# Reading a nanobody interface on an Actinomycetes nitroreductase

A tryptophan in a helix near the N-terminus is the most distinctive residue of this site on the target, a nitroreductase from Actinomycetes. The starting nanobody gathers side chains from its framework and all its CDRs around that ring, while its loops also reach neighbouring strands and loops of the target.

Target sequence: MDWSRENAEQYMSSGGTEGTEMKGKPVVLLTTVGAKTGKLRKTPLMRVEHNGQYAIVASLGGAPKHPVWYHNVVKNPRVELQDGTVTGDYDAREVFGDEKAQWWERAVAAWPDYADYQQKTDREIPVFVLTPVG

Starting nanobody sequence: QVQLVESGGGSVQAGGSLRLSCAASGYTSYIIAMAWFRQAPGKGDERVAVIFKEPGFTNYADSVKGRFTISQDNAKNTVYLQMNSLKPEDTALYYCASAEDDDDDDYKHNWGQGTQVTVSS

In silico complex, binder last:
Amino acid sequence: MDWSRENAEQYMSSGGTEGTEMKGKPVVLLTTVGAKTGKLRKTPLMRVEHNGQYAIVASLGGAPKHPVWYHNVVKNPRVELQDGTVTGDYDAREVFGDEKAQWWERAVAAWPDYADYQQKTDREIPVFVLTPVG
Amino acid sequence: QVQLVESGGGSVQAGGSLRLSCAASGYTSYIIAMAWFRQAPGKGDERVAVIFKEPGFTNYADSVKGRFTISQDNAKNTVYLQMNSLKPEDTALYYCASAEDDDDDDYKHNWGQGTQVTVSS
């Protein structure tokens, strides 16, 4: 049960850099409140940052349904994000239209596979923008 | 439901190499990570290596860093463990696990039956 969570916690313990350097792409660690249980769920995601805001992309590799963390964020949009050694609280807002298109371009620049994931599914992959709290 | 089948185990002399495979079948679209564990005689389970499907990063136990490499072939829903510079201490039953995203707030884990690796002096 906890081995994926242990790896997310190991990422945090290493200062957020060692595991991510192996693929050449930086990652962030998202913490959401479970919509059903209230337990914290930690999810490593590709780092997509612009001017102090982040995007989180609910791609789940192009799976037919949204990842569970999408539903957690919809229910409780206050999330925690760890970027490297810095952890903070953010308010998540799902984006659409032109704003989504801009963030989608940034996401694809960070991880080109996002474009392939969208082709694999009929669902429109959601994007949230995270704005720092305080 | 996800089923995991390991292969590639066997006997090898110290210093040798083996490549393990773990093929996933069933509802694999929701797998977020796969891992290799090992259990040596009389010892508890050790997580050897993990790979996350997205964003594709890996972690290793200190005991195997620099010698083992986990990789994935997403088209085949298969992960591999390339084991180089094997030592007698690497002798163990190697088994894979998956973590999948589902309706529960916790991840669901599935376990393979394992493949034996024996490293002789």

Every complex described here is a computed model, and every outcome is a prediction rather than a measurement. Residues are numbered sequentially along each chain, not by an antibody scheme. Each mutant is made from the best design so far, called the template, and is compared with it.

## The face against the N-terminal helix

What H109F does, in the prediction, is leave binding about as it was. In CDR3, His109 lies against the target's Trp3 and hydrogen-bonds to it. Phenylalanine cannot make that bond, and in a shifted pose it rests on the target's Glu9 and Met12. One set of helix contacts appears to replace another, and the starting design remains the template.

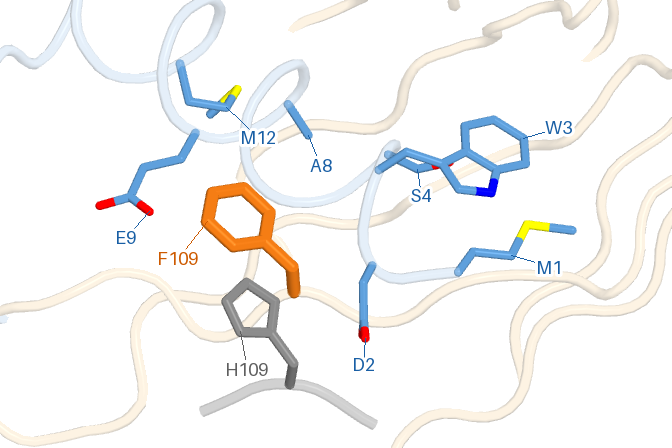
H109F, with the old side chain in gray, the new one in orange and target residues, including Trp3, Glu9 and Met12, in blue. These views use one predicted model apiece and draw its polar contacts as dashes; the text follows the consensus of the predictions, so the two can differ.

Judged against the template, V50Y with F52S confers diminished predicted binding. In CDR2, Val50 touches the target's Trp3 and Asn7, whereas Tyr50 meets Trp3, Ser4 and Glu6 and bonds to the Ser4 backbone. Phe52 covers the target's Pro44, but Ser52 finds no lasting partner. Either the added bulk or the lost ring could be responsible, and neither substitution is kept.

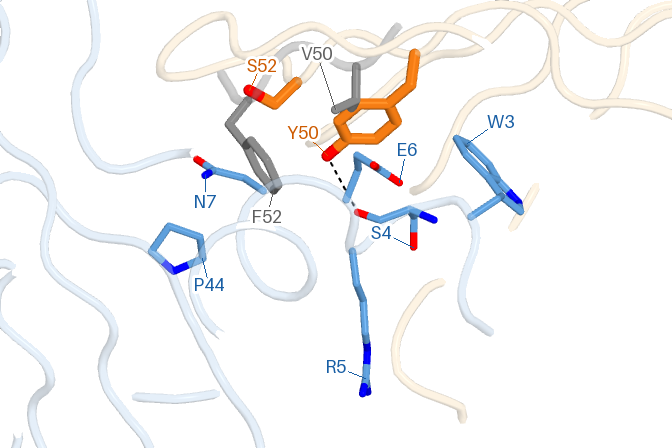
V50Y and F52S, shown with target residues Trp3, Ser4, Glu6, Asn7 and Pro44.

Carrying F52W and A97W, the binder is expected to attach more firmly. Trp52 keeps the contact with the target's Pro44, adds Tyr11, Met12, Gly15 and Gly16, and hydrogen-bonds to Tyr11. In CDR3, position 97 moves from the target's Trp3 to Ala8 and Met12 as the pose shifts. The broad rings plausibly bury more nonpolar helix surface, though this mutant cannot separate their effects. Both enter the template.

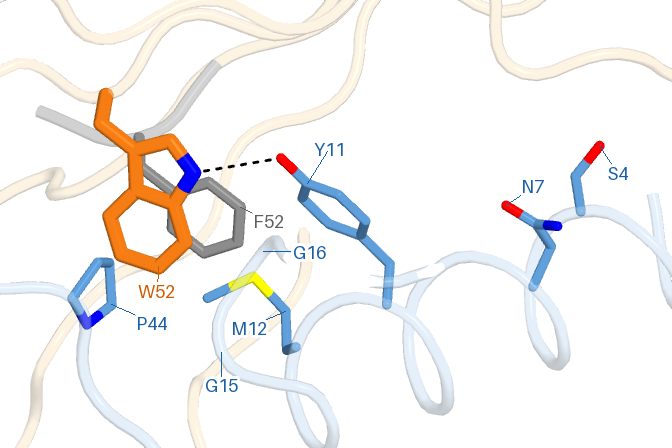
F52W, shown with target residues Tyr11, Met12, Gly15, Gly16 and Pro44.

## CDR2 and the residues around it

Versus the template, the E54F mutant is predicted to be about as good a binder. Glu54 hydrogen-bonds to the target's Ser59 and Gly61 backbone and leans on Tyr117. Phe54 gives up those bonds and lies against Leu60, Gly61 and Tyr117, so nonpolar contact may compensate for polar contact. Glu54 stays.

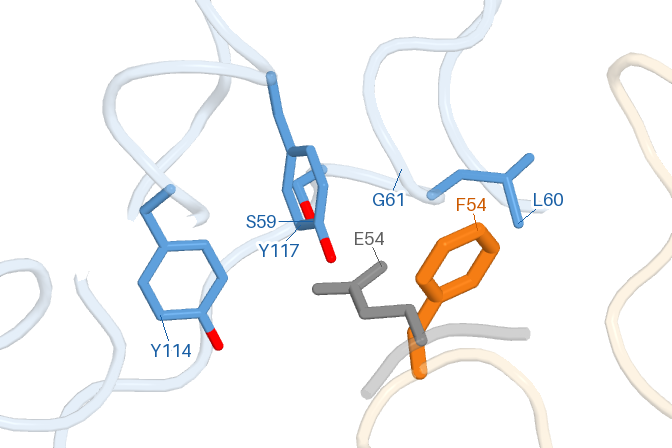
E54F among target residues Ser59, Leu60, Gly61, Tyr114 and Tyr117.

The bottom line on I32V with W97F is that predicted binding is essentially unaffected. In CDR1, Ile32 only grazes the target's Met12 and Leu60, and valine grazes just Leu60. Phe97 lets go of the target's Ala8 but still covers Met12, which suggests that a smaller aromatic ring can serve here. The template is unchanged.

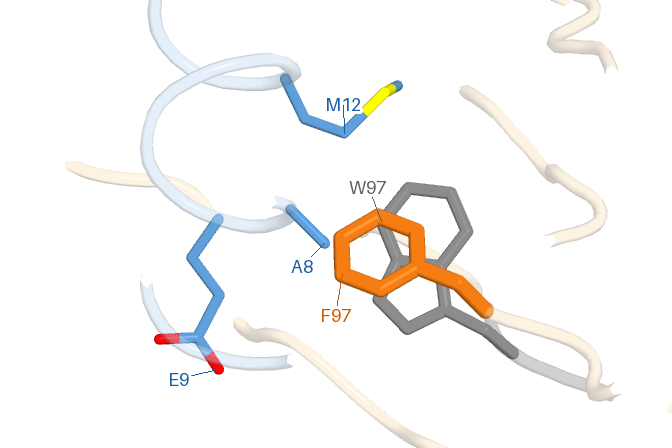
W97F beside target residues Ala8, Glu9 and Met12.

What F57L does is boost predicted binding. Phe57 in CDR2 rests on the target's Val27, while leucine settles on Pro44, which the binder's Pro55 now reaches too. A branched aliphatic side chain may let the loop fit this nonpolar strand surface better than a flat ring does. Leu57 is carried forward.

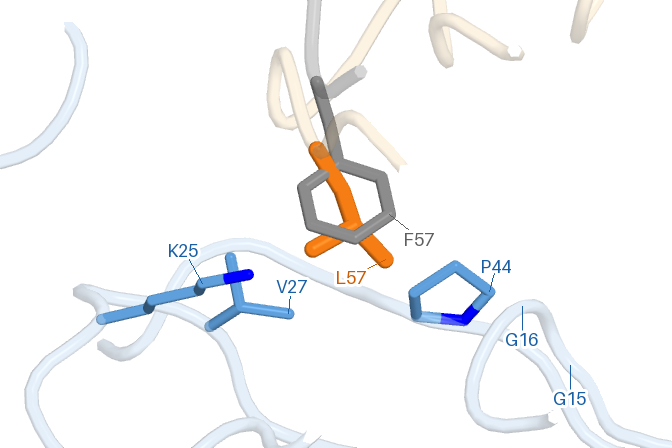
F57L, shown with target residues Gly15, Gly16, Val27 and Pro44.

Judged against the template, W52F confers no clear change in modelled binding. Phenylalanine loses the hydrogen bond to the target's Tyr11 and the contact with Gly16, yet still covers Tyr11, Met12, Gly15 and Pro44. Aromatic packing therefore seems to matter more than the bond, and the earlier gain may owe more to Trp97. The template retains Trp52.

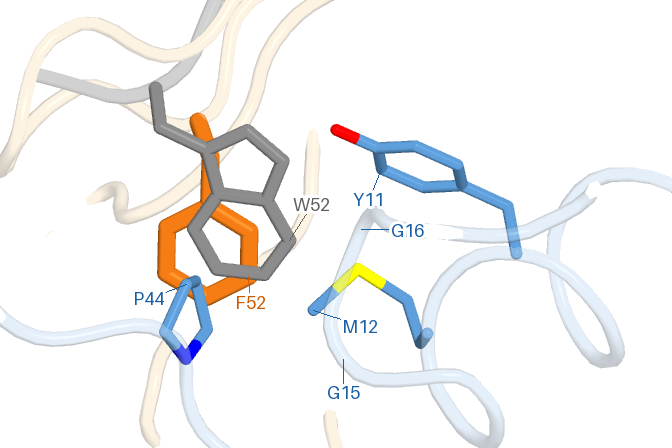
W52F among target residues Tyr11, Met12, Gly15, Gly16 and Pro44.

## The contacts around the target's Arg41, Val68 and Tyr11

Carrying Y30Q and D101W, the binder is expected to attach less firmly. Tyr30 in CDR1 lies along the target's Leu60, Ala63, Pro64 and Lys65, a loop that glutamine only brushes. Asp101 in CDR3 forms a salt bridge with the target's Arg41, touches Leu60 and Val68, and bonds to the Val68 backbone. Tryptophan keeps only the packing against Val68. Both positions lose contacts, so the cost cannot be assigned to one, and the pair is dropped.

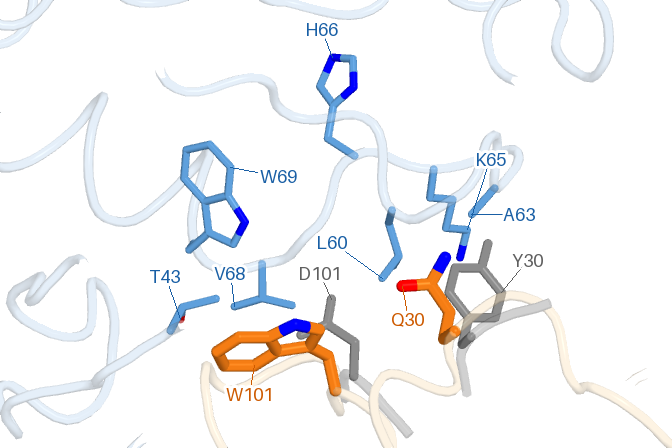
D101W and Y30Q, shown with target residues Leu60, Ala63, Lys65 and Val68.

Versus the template, the D101Y mutant is predicted to be a far weaker binder. Like tryptophan, tyrosine touches the target's Val68 but gives up the backbone bond, the Leu60 contact and the Arg41 salt bridge. Here the substitution stands alone, suggesting that a large ring fits poorly where the short aspartate sits. Asp101 stays.

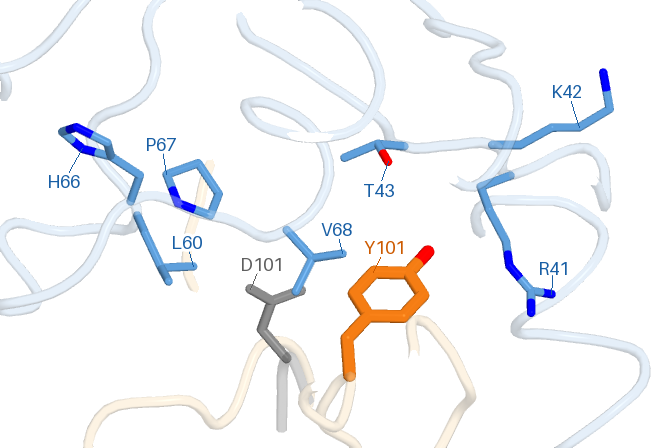
D101Y among target residues Arg41, Leu60, His66, Pro67 and Val68.

The bottom line on V50L is much poorer predicted binding. Valine and leucine both contact the target's Tyr11, so the local contacts do not explain the drop. Elsewhere, the binder's Ile32 leaves the target's Met12, and its Tyr30 leaves Pro64 and Lys65. The longer side chain may disturb how the nanobody sits, and Val50 is retained.

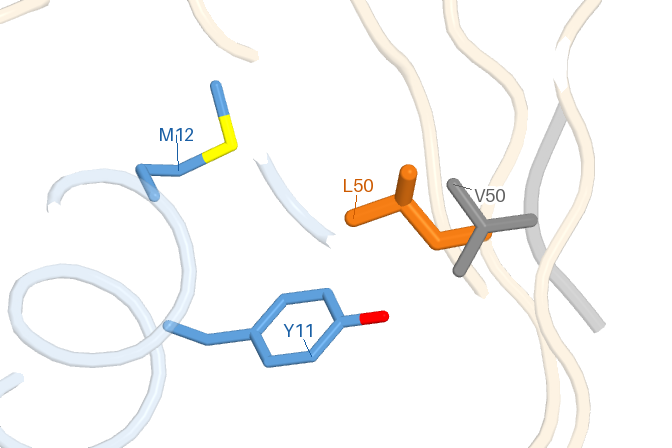
V50L beside target residues Tyr11 and Met12.

What Y107E does is sharply reduce predicted binding. Tyr107 in CDR3 lies against the target's Met12 and Arg41 and hydrogen-bonds to the arginine. Glutamate might look like a natural partner for Arg41, but it hardly reaches either residue. Opposite charge apparently cannot replace a ring that spans helix and strand, especially in a loop already rich in acids. Tyr107 stays.

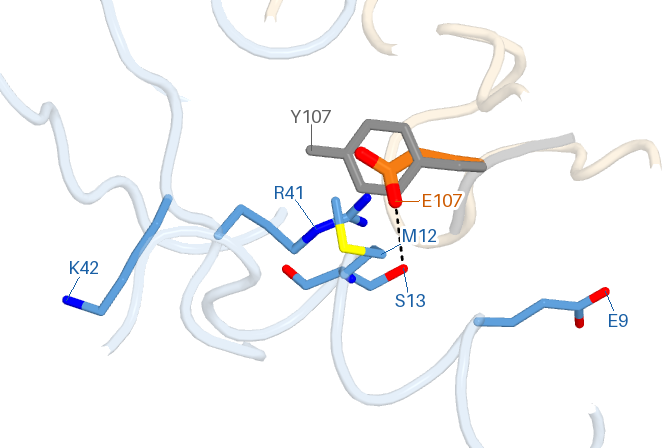
Y107E, shown with target residues Glu9, Met12, Arg41 and Lys42.

Judged against the template, D101N confers about the same predicted binding. Asparagine loses the salt bridge to the target's Arg41 and the bond to the Val68 backbone, and only skims Leu60, His66, Pro67 and Val68. Losing those bonds is thus unlikely to explain the tyrosine result by itself, and a compact shape seems more important than charge. The template keeps Asp101.

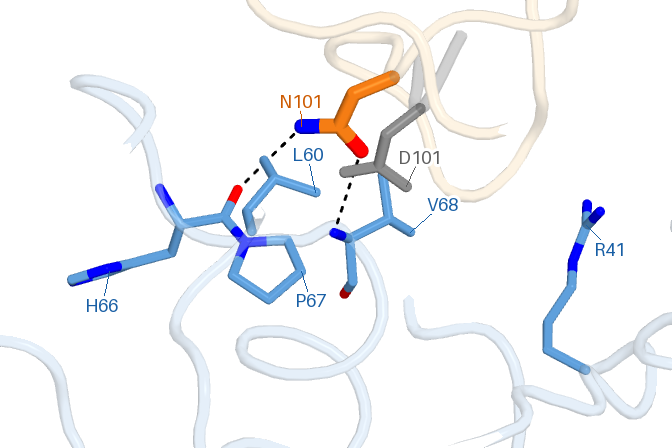
D101N among target residues Arg41, Leu60, His66, Pro67 and Val68.

## The flanks of the interface

Carrying L57R, the binder is expected to attach far less firmly. Arginine leaves the target's Pro44 for Val27 and hydrogen-bonds to the backbone of Gly15 and Gly16. Meanwhile the binder's Pro55 loses the target's Pro44 and Leu45. The new bonds apparently fail to repay the lost nonpolar packing, and the substitution is dropped.

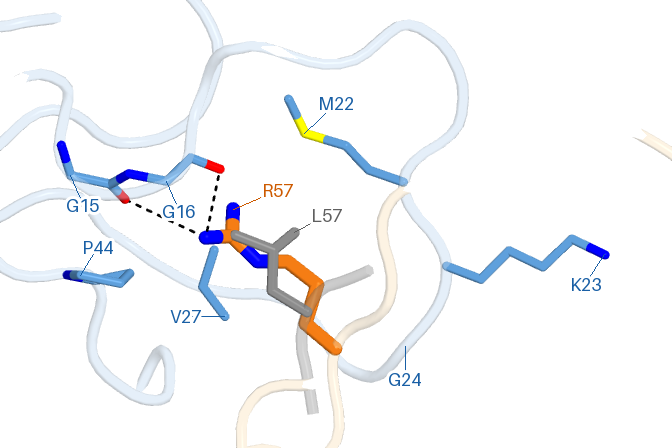
L57R, shown with target residues Gly15, Gly16, Val27 and Pro44.

Versus the template, the L57V mutant is predicted to be the weaker binder. Valine is nonpolar but shorter, and it touches the target's Val27 instead of Pro44. Phenylalanine and arginine also favor Val27, so leucine's advantage may lie in a length and shape that suit Pro44. Leu57 stays.

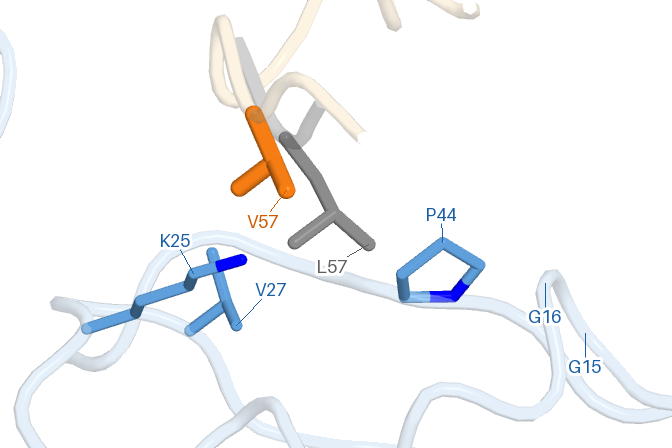
L57V beside target residues Lys25, Val27 and Pro44.

The bottom line on H109V is much poorer computed binding. In the present pose, His109 rests on the target's Ala8 and Glu9, while valine makes only glancing contact with Glu9. Since phenylalanine is tolerated in the starting design, the position may need the reach of a ring more than histidine itself. His109 is retained.

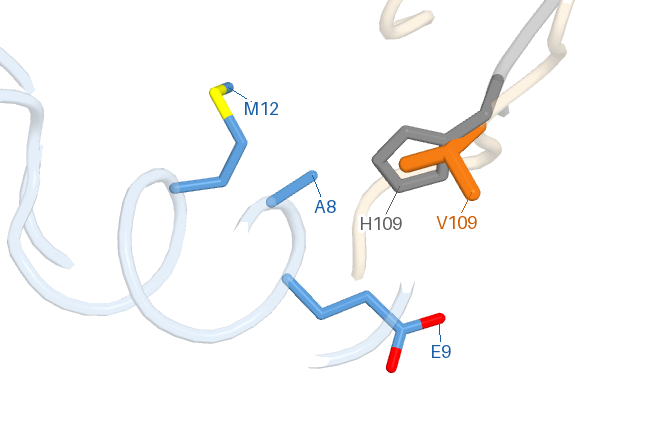
H109V beside target residues Ala8, Glu9 and Met12.

What Y30G does is boost predicted binding. The tyrosine's packing along the target's Leu60, Ala63, Pro64 and Lys65 dwindles to faint contact with Leu60 and Ala63, which does not explain a gain. Elsewhere, the binder's Ala33 and Trp97 pick up the target's Met12 and Tyr11, respectively, and its Glu54 bonds to the Gly61 backbone. Glycine may free CDR1 enough for these neighbours to settle. Gly30 joins the template.

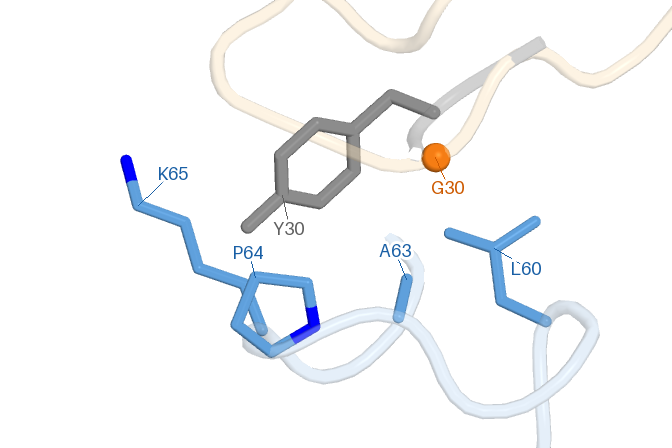
Y30G, shown with target residues Leu60, Ala63, Pro64 and Lys65.

## The tip of CDR2 against the strands

Judged against the template, I51F with P55I confers diminished predicted binding. Ile51 scarcely meets the target's Tyr11, and Phe51 has no stable target contact. Pro55 sits on the target's Val27, Pro44, Leu45 and Met46, and isoleucine keeps all but Val27. Losing proline's rigidity or adding bulk at position 51 could each distort CDR2. Neither substitution is kept.

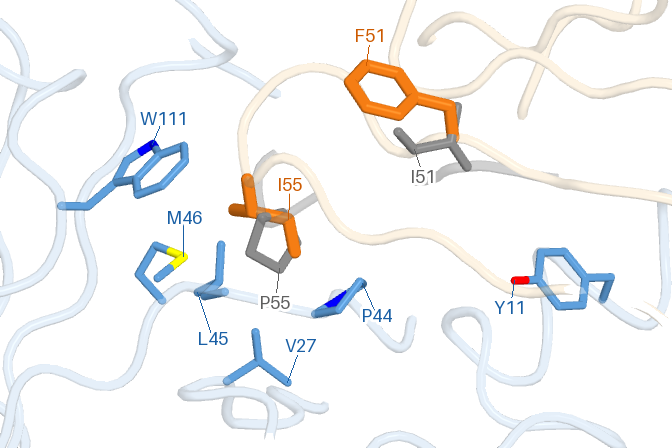
P55I and I51F, shown with target residues Tyr11, Val27, Pro44, Leu45 and Met46.

Carrying P55M and D106N, the binder is expected to attach less firmly. Met55 holds the target's Leu45 and Met46 but loses Val27 and Pro44. In CDR3, Asp106 makes a backbone hydrogen bond with the target's Arg41, whereas Asn106 touches Glu9 instead. Proline again looks preferable, although no mutant replaces it alone. The template is unchanged.

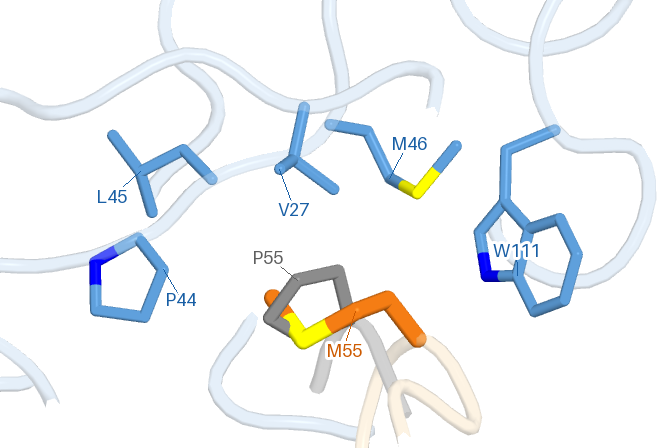
P55M among target residues Val27, Pro44, Leu45, Met46 and Trp111.

## The interface as a whole

The best design carries Y30G, F52W, F57L and A97W. It is predicted to bind far better than the starting nanobody, and its interface is modelled with confidence.

Final nanobody sequence: QVQLVESGGGSVQAGGSLRLSCAASGYTSGIIAMAWFRQAPGKGDERVAVIWKEPGLTNYADSVKGRFTISQDNAKNTVYLQMNSLKPEDTALYYCWSAEDDDDDDYKHNWGQGTQVTVSS

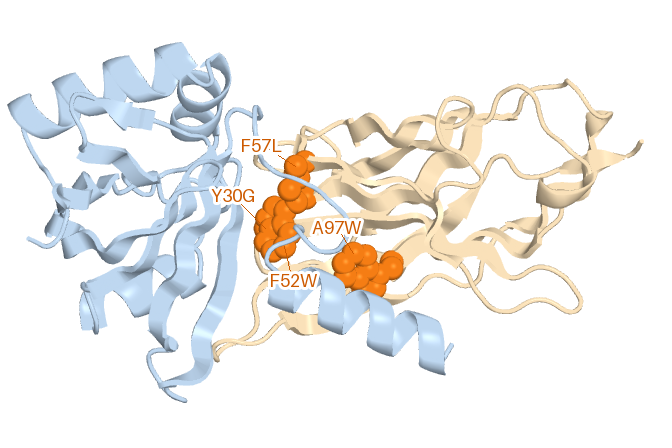
The whole final complex, with the target in pale blue, the binder in pale orange and the side chains that differ from the start as orange spheres.

The predictions favor a binder that covers the target's helix, around Ala8, Tyr11 and Met12, with rings. That means aromatic residues at binder positions 52 and 97, where tryptophan or phenylalanine appears to serve, histidine or perhaps another ring at 109, and tyrosine at 107 to span the target's Met12 and Arg41. Against the nonpolar strand surface around the target's Pro44, they favor leucine at binder position 57 and, less certainly, proline at 55.

Other binder positions fare best in the models when they stay small: glycine at 30, valine at 50, and aspartate or asparagine at 101. Position 54 accepts either glutamate or phenylalanine. The changes to avoid, on these predictions, are extra bulk at 50, a large ring at 101, arginine or valine at 57, and trading the rings at 107 and 109 for glutamate and valine, respectively.